# Substitutions in a minibinder against a clostridial STAS/SEC14 domain protein

A loop tyrosine stands out among the acidic side chains of the site considered here, on a STAS/SEC14 domain-containing protein from Clostridia. Its designed partner is a helical minibinder of 63 residues.

Target sequence, possibly one domain of the protein: MERYEVGLKKKSFSLSYNGGEIWCEHLDSLYDKKELLKEKFHQDLLNIGRPSTSSFLAVVLDESDVDLEILELIVEGFVGLKKQIRKVVFVGLTAKMKNYIKKRKTSTLFAMTCIDDLEKAKEWLITK

Starting binder: SKEERAKAIFEEYKLKMKLAKEQGFSVKDARLIFRRFKRTAKIKKMDPKYVKEMRKILKEFEQ

In silico complex, binder last:
Amino acid sequence: MERYEVGLKKKSFSLSYNGGEIWCEHLDSLYDKKELLKEKFHQDLLNIGRPSTSSFLAVVLDESDVDLEILELIVEGFVGLKKQIRKVVFVGLTAKMKNYIKKRKTSTLFAMTCIDDLEKAKEWLITK
Amino acid sequence: SKEERAKAIFEEYKLKMKLAKEQGFSVKDARLIFRRFKRTAKIKKMDPKYVKEMRKILKEFEQ
């Protein structure tokens, strides 16, 4: 099995967490297959954009070679939705990419942060 | 227990690195695996010996 097939087969999904609902966006385990990551995200945006899908998003990026182009594509994808995203947490970014999000969050209408512990990331999403 | 979880995480890492080598992963991809597991070890407050052993395995991959 090709190493990136595991990442492609991971489903993104809605999760009920401590009285709130979260969307878990799985873009992890795609390694150097950046175009496949972009395609997967674009397809998932259709689901994320549905009114019934949570506006509290966890984006999991562990074991994917994430660059600035990919991060900006993800952020702009959320900005471009007709519904208002409320909070986004990124899981598994390098220090360089975390610094990008720290600067980028000042120009979005939704809160963004980076938390490497997925359970703590979920907690942050549902906390005021 | 905490030590049982740490051992399971380390066994998962060893298996994943073994499979990565068999499947022809690049050194860069192997470092992505190592970085994720090092981060997990920090979050779970695992004994430092585990990260030390994980790094030895990565060095074998790099040869």

However plausible they seem, the structures and binding effects described are computed, not measured.

The tyrosine, target Y31, initially meets binder F25, D29, L32 and I33. Binder K16 and R36 form salt bridges with target E63, as K28 does with target D65, while R39 and I43, further along helix 2, reach target D116. Each mutant is made from and compared with the current lead, the best design so far.

## 1. Q23D

Q23D leaves predicted affinity about the same. In helix 1, Q23 only grazes target M1 and R3, and the aspartate just brushes M1. So marginal a contact probably offers little to gain or lose, and the starting design remains the current lead.

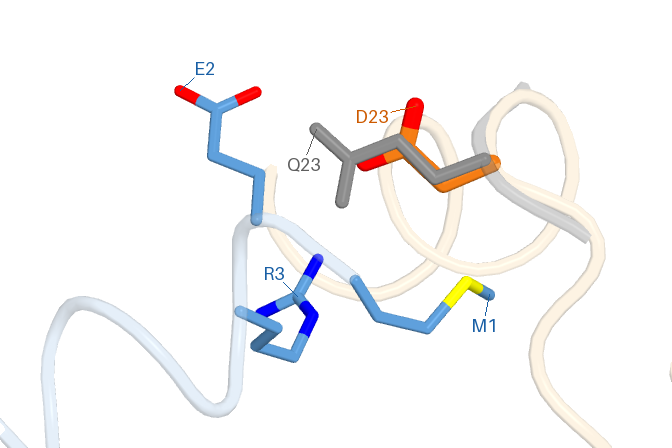
Q23D near target M1, E2 and R3, with the old side chain gray, the new one orange and target residues blue. Each close-up shows one of several predicted models, with close polar atoms joined by dashes; some don't hold up in repeat predictions, and the text doesn't count them.

## 2. I43H

I43H is computed to be unfavorable and is dropped. The helix 2 isoleucine rests against target D116 and D117, whereas the histidine mutant cannot be placed reliably on the target. An aliphatic side chain may fit this loop better than a ring, though there are no new contacts to confirm it.

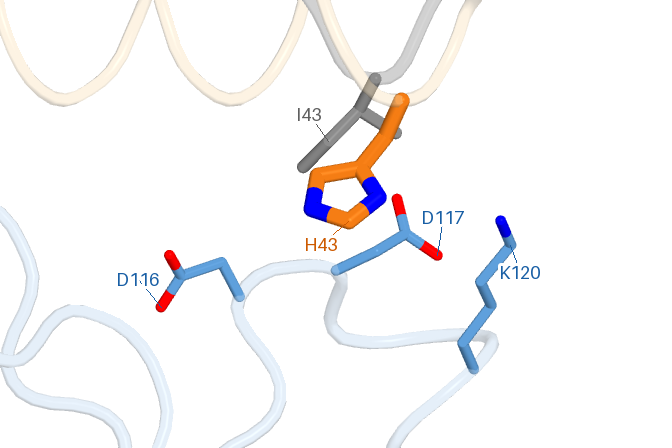
I43H beside target D116, D117 and K120.

## 3. R39K

The R39K mutant ranks about level with the current lead and is not kept. From helix 2, arginine forms salt bridges with target D62 and D116 and touches G92. Lysine retains the D116 bridge and hydrogen-bonds to the backbone of target L93, although close to the positive K98. Either cation apparently serves here.

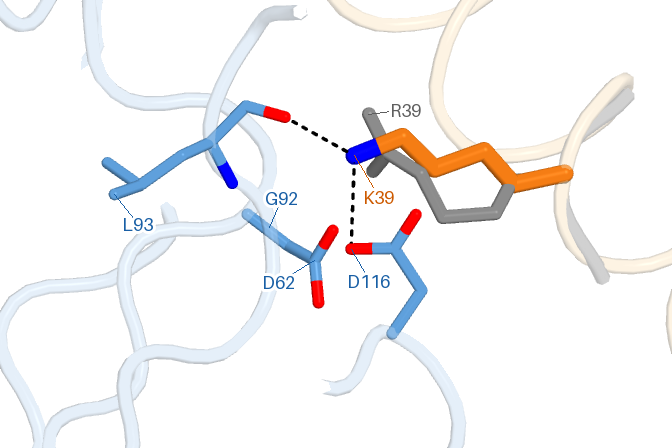
R39K among target D62, G92, L93 and D116.

## 4. I33Y

The calculation strongly disfavors I33Y, so isoleucine stays. I33 lies against target Y31 from helix 2, and with tyrosine in its place no dependable binding arrangement emerges. The larger, rigid side chain may crowd the target's ring.

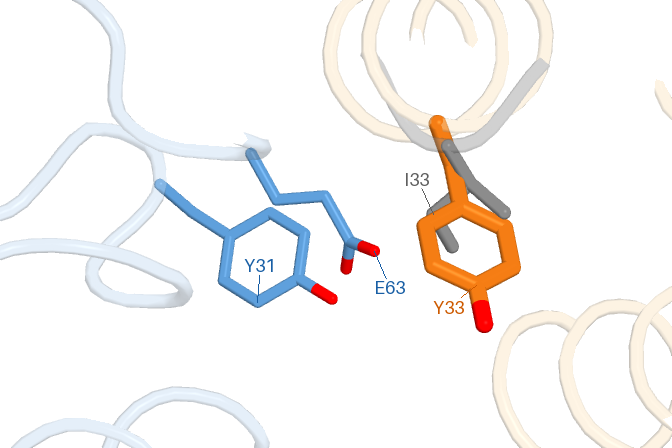
I33Y laid onto the earlier design's pose, with target Y31 and E63.

## 5. D29A

With D29A, predicted affinity increases, and this mutant becomes the current lead. The helix 2 aspartate touches target Y31 and forms a salt bridge with R3, but also lies near the negative D32. Alanine keeps only the Y31 contact. Relief from repulsion by D32 seems to outweigh the lost bridge, a reminder to judge a charge by all its neighbors.

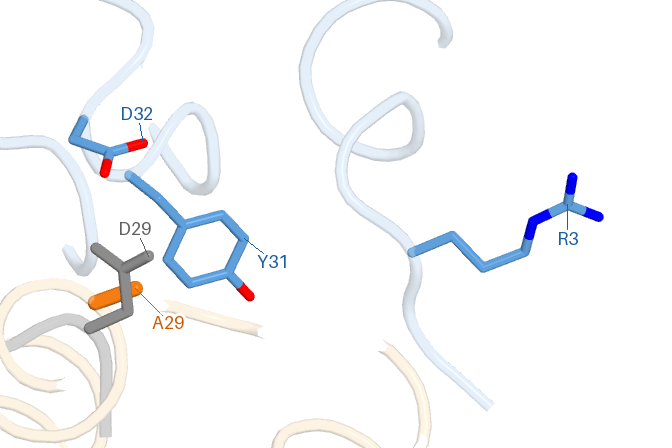
D29A with target R3, Y31 and D32.

## 6. I43F

I43F ranks worse and is set aside. Where isoleucine contacts target D116 and D117, phenylalanine meets D117 and K120, and elsewhere binder F25 loses a contact with target Y4. Together with the histidine result, this suggests that rings sit poorly against the D116 loop.

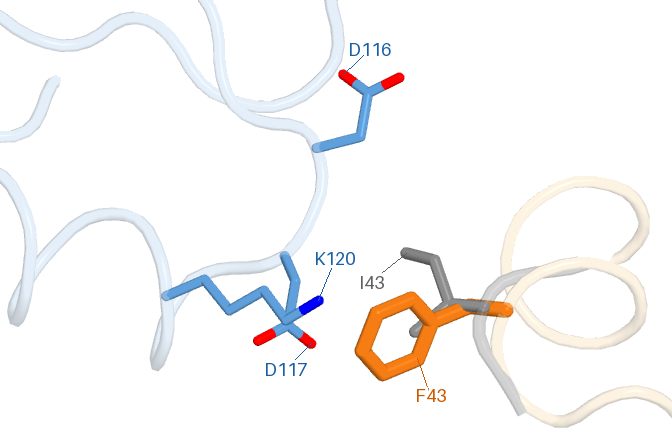
I43F alongside target D116, D117 and K120.

## 7. R36I

R36I is computed to be highly unfavorable, leaving the current lead unchanged. On helix 2, arginine lies along target D62 and E63 and pairs with the charge of E63. The isoleucine mutant has no trustworthy modelled placement, plausibly because a branched hydrocarbon offers these carboxylates no polar partner.

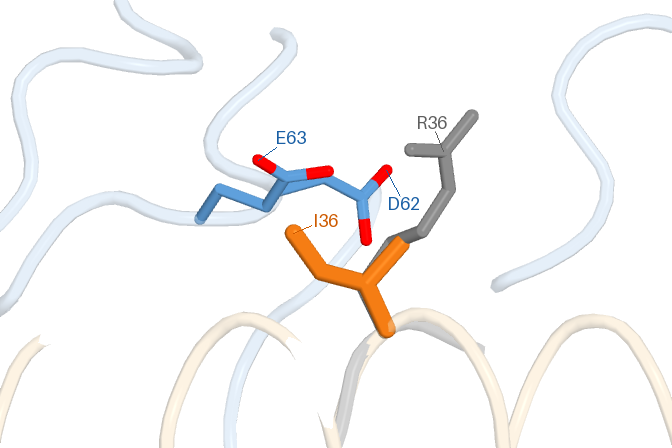
R36I superimposed on the earlier design's pose, with target D62 and E63.

## 8. K16N

On substitution K16N, the modelled interface deteriorates, and lysine is retained. K16 reaches from helix 1 to form a salt bridge with target E63; the shorter, neutral asparagine hydrogen-bonds to target R3 instead. Binder R36 also ends up near the like-charged R3, and F25 parts from target Y4. The lost bridge is a likely contributor.

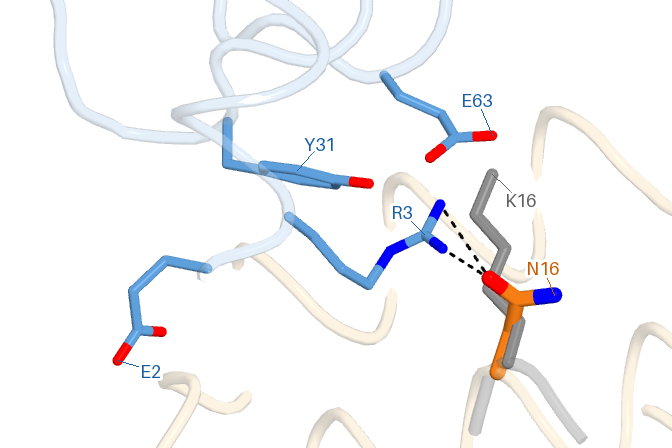
K16N with target E2, R3, Y31 and E63.

## 9. L19P

L19P is computed to be roughly neutral and is not carried forward. The helix 1 leucine has no persistent target contact, while proline touches target R3 and binder F25 loses target Y4. Proline usually strains a helix, but no net cost is apparent here.

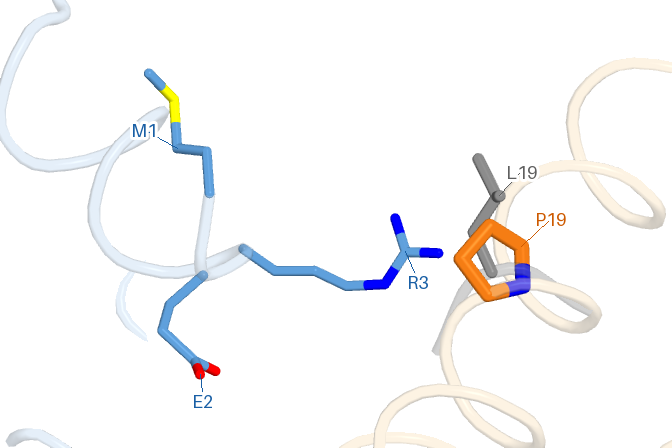
L19P near target M1, E2 and R3.

## 10. R36H

R36H is strongly favored by the calculation and joins A29 in the current lead. Histidine still lies against target D62 and E63, with a hydrogen bond to E63 replacing arginine's salt bridge. Elsewhere, binder R39 loses its bridge to target D62, and F25 its contact with target Y4. A compact polar ring may fit this loop better than a long flexible chain, but the contacts do not explain so large a gain.

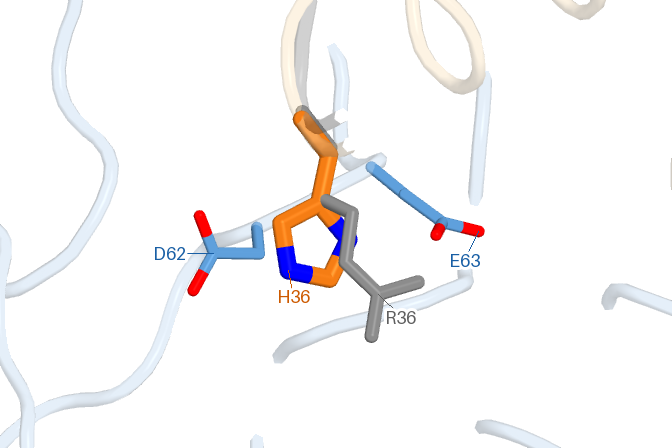
R36H beside target D62 and E63.

## 11. E22K

E22K makes no appreciable difference to the ranking, and glutamate stays. Neither side chain engages the target consistently from this helix 1 position, which probably explains why even a charge reversal is tolerated.

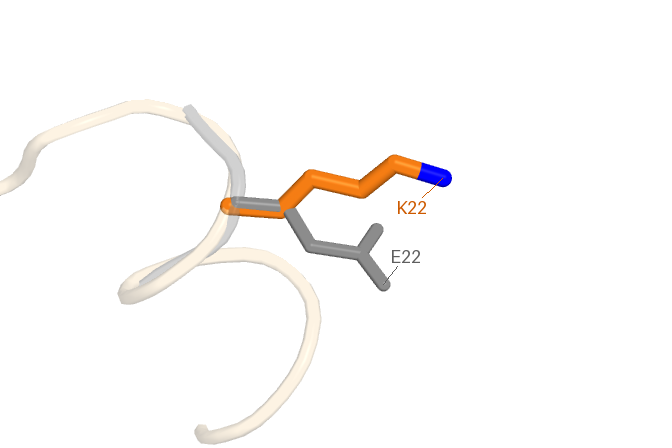
E22K, with no target residue close enough to be drawn.

## 12. A29N

With A29N the modelled interface improves, and the current lead now carries N29 and H36. Alanine touches only target Y31. Asparagine preserves that contact and adds hydrogen bonds to the side chain and backbone of target D32. Similar in size to the original aspartate, the neutral amide can donate hydrogen bonds, apparently turning a repulsive neighbor into a partner.

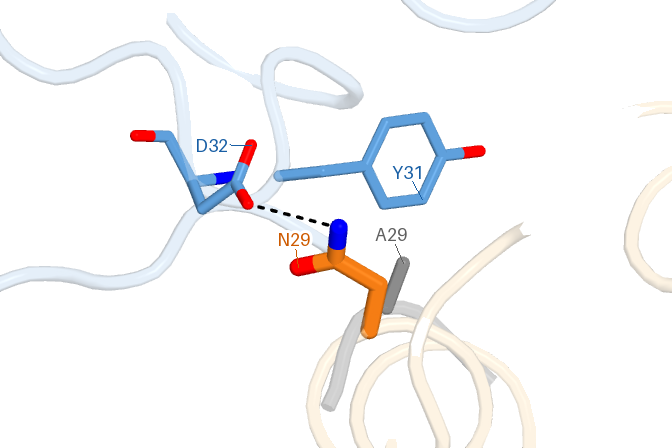
A29N next to target Y31 and D32.

## 13. L32A

L32A decreases predicted affinity and is discarded. In the current lead, this helix 2 leucine nestles among target Y31, E63, S64 and D65. Alanine scarcely reaches E63, and binder N29 loses its hydrogen bond to the target D32 backbone. Leucine's bulk appears useful for filling space, even in acidic surroundings.

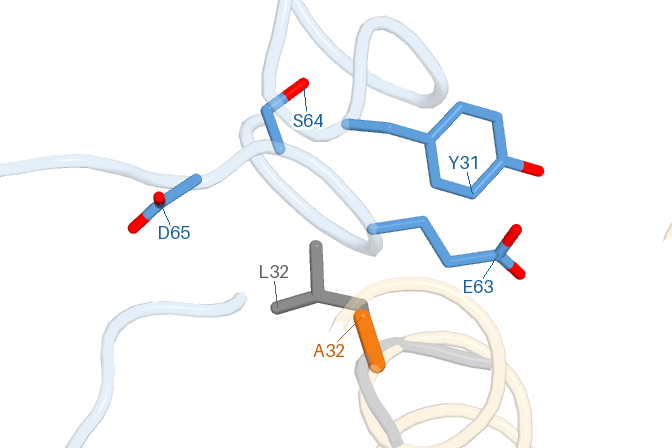
L32A among target Y31, E63, S64 and D65.

## 14. I33K

The I33K mutant ranks worse and is not adopted. Lysine keeps isoleucine's contact with target Y31 and gains a salt bridge with E63, but binder K16 loses its own. Binder Q23 and R39 lose backbone hydrogen bonds to target R3 and L93, respectively, although N29 gains a bond to target Y4 and R39 a bridge to D62. The new charge may simply compete with K16 while unsettling other contacts.

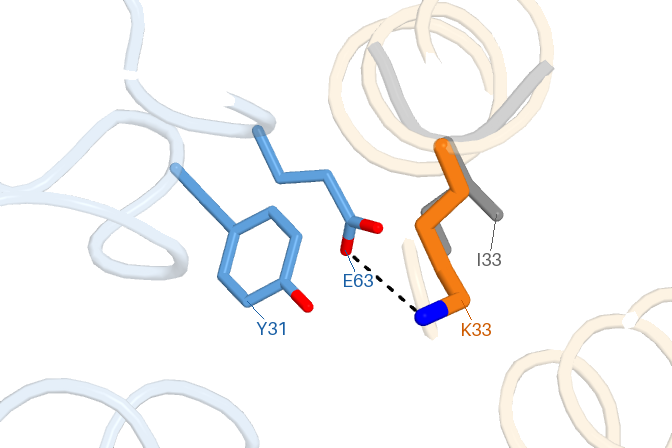
I33K with target Y31 and E63.

## 15. R35K

After R35K, predicted affinity is essentially unchanged, and the current lead stands. The helix 2 arginine touches target T94, whereas lysine finds no lasting partner. Binder R39 exchanges its hydrogen bonds to the target G92 and L93 backbone for a bridge to D62, away from K98. These changes may be minor or may cancel.

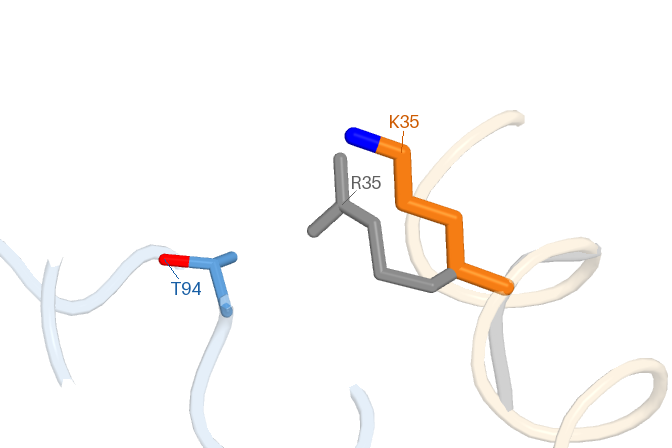
R35K near target T94.

## 16. L32V

L32V ranks far worse, so leucine is kept. Leucine spans target Y31 and E63 through D65, but the valine mutant yields no reliable complex. Valine is shorter, branches near the backbone and suits helices less than leucine or alanine, which might explain why it costs more than alanine does.

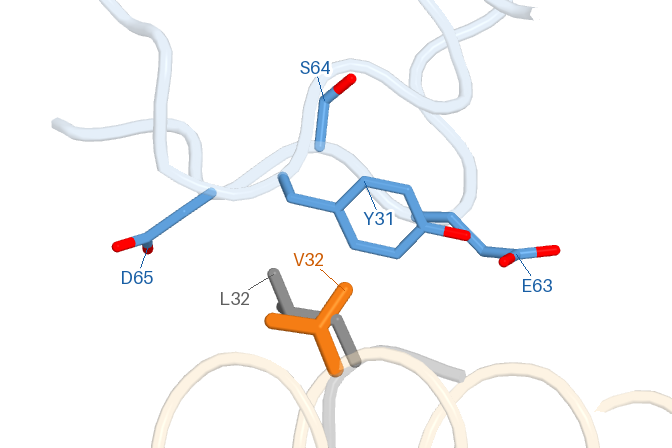
L32V beside target Y31, E63, S64 and D65.

## 17. F25P

With F25P, the modelled interface deteriorates sharply, and the substitution is rejected. From the loop between the helices, phenylalanine leans on target R3 and Y31; proline maintains neither contact. Binder Q23 and N29 also lose their hydrogen bonds to target R3 and D32, despite added contacts from K28 to target D65 and R39 to D62. Both the missing ring and proline's constrained backbone could contribute.

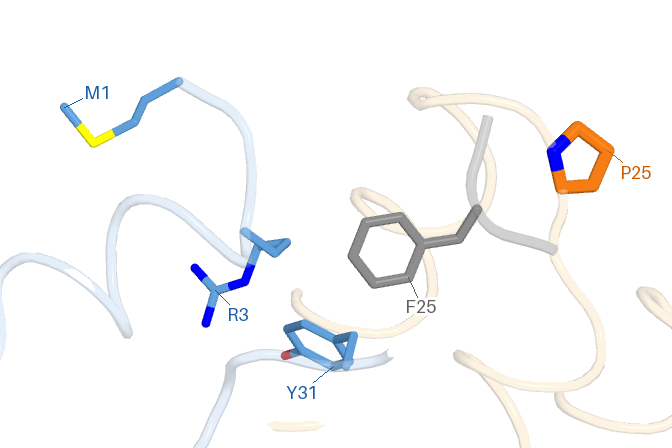
F25P with target M1, R3 and Y31.

## 18. H36N

H36N is disfavored by the calculation, and histidine remains. Asparagine likewise touches target D62 and E63 and hydrogen-bonds to E63, so local contacts do not explain the difference. Binder R39 loses its bond to the target G92 backbone, bridges to D62 and moves away from K98. The histidine ring may supply a fit that the amide lacks.

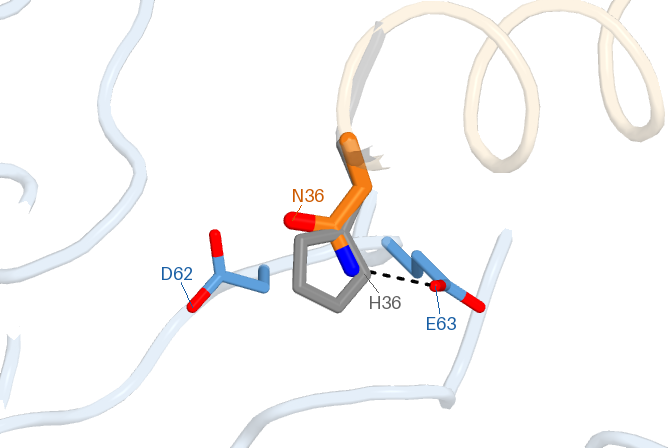
H36N alongside target D62 and E63.

## The resulting design and the target's preferences

The best design overall has the sequence: SKEERAKAIFEEYKLKMKLAKEQGFSVKNARLIFRHFKRTAKIKKMDPKYVKEMRKILKEFEQ

It carries D29N, reached through alanine, and R36H. It ranks far better than the starting binder, and its interface is predicted with confidence.

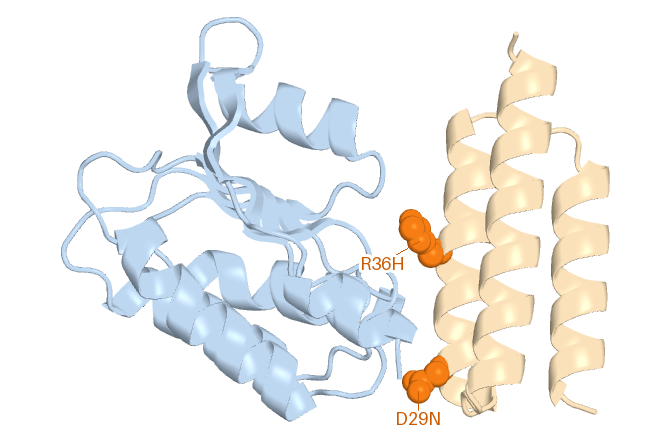
The final complex, with the target pale blue, the binder pale orange and the substituted side chains N29 and H36 as orange spheres.

The predictions favor a nonpolar cluster around target Y31, made of binder F25, L32 and I33. Shape appears to matter closely: proline at 25, shorter side chains at 32, and tyrosine or lysine at 33 are all disfavored. At 43, against target D116 and D117, isoleucine is preferred to either ring tested.

Beside the acidic loops, the calculations favor well-fitted hydrogen-bond donors: asparagine at 29 for target D32, and histidine at 36 for target E63. They argue against an acid at 29 and especially against isoleucine at 36. Lysine at 16, paired with target E63, is preferred to asparagine, while either arginine or lysine at 39 serves target D116. The bridge from K28 to target D65 persists but is untested, and the substitutions tried at binder positions 19, 22, 23 and 35 have little predicted effect.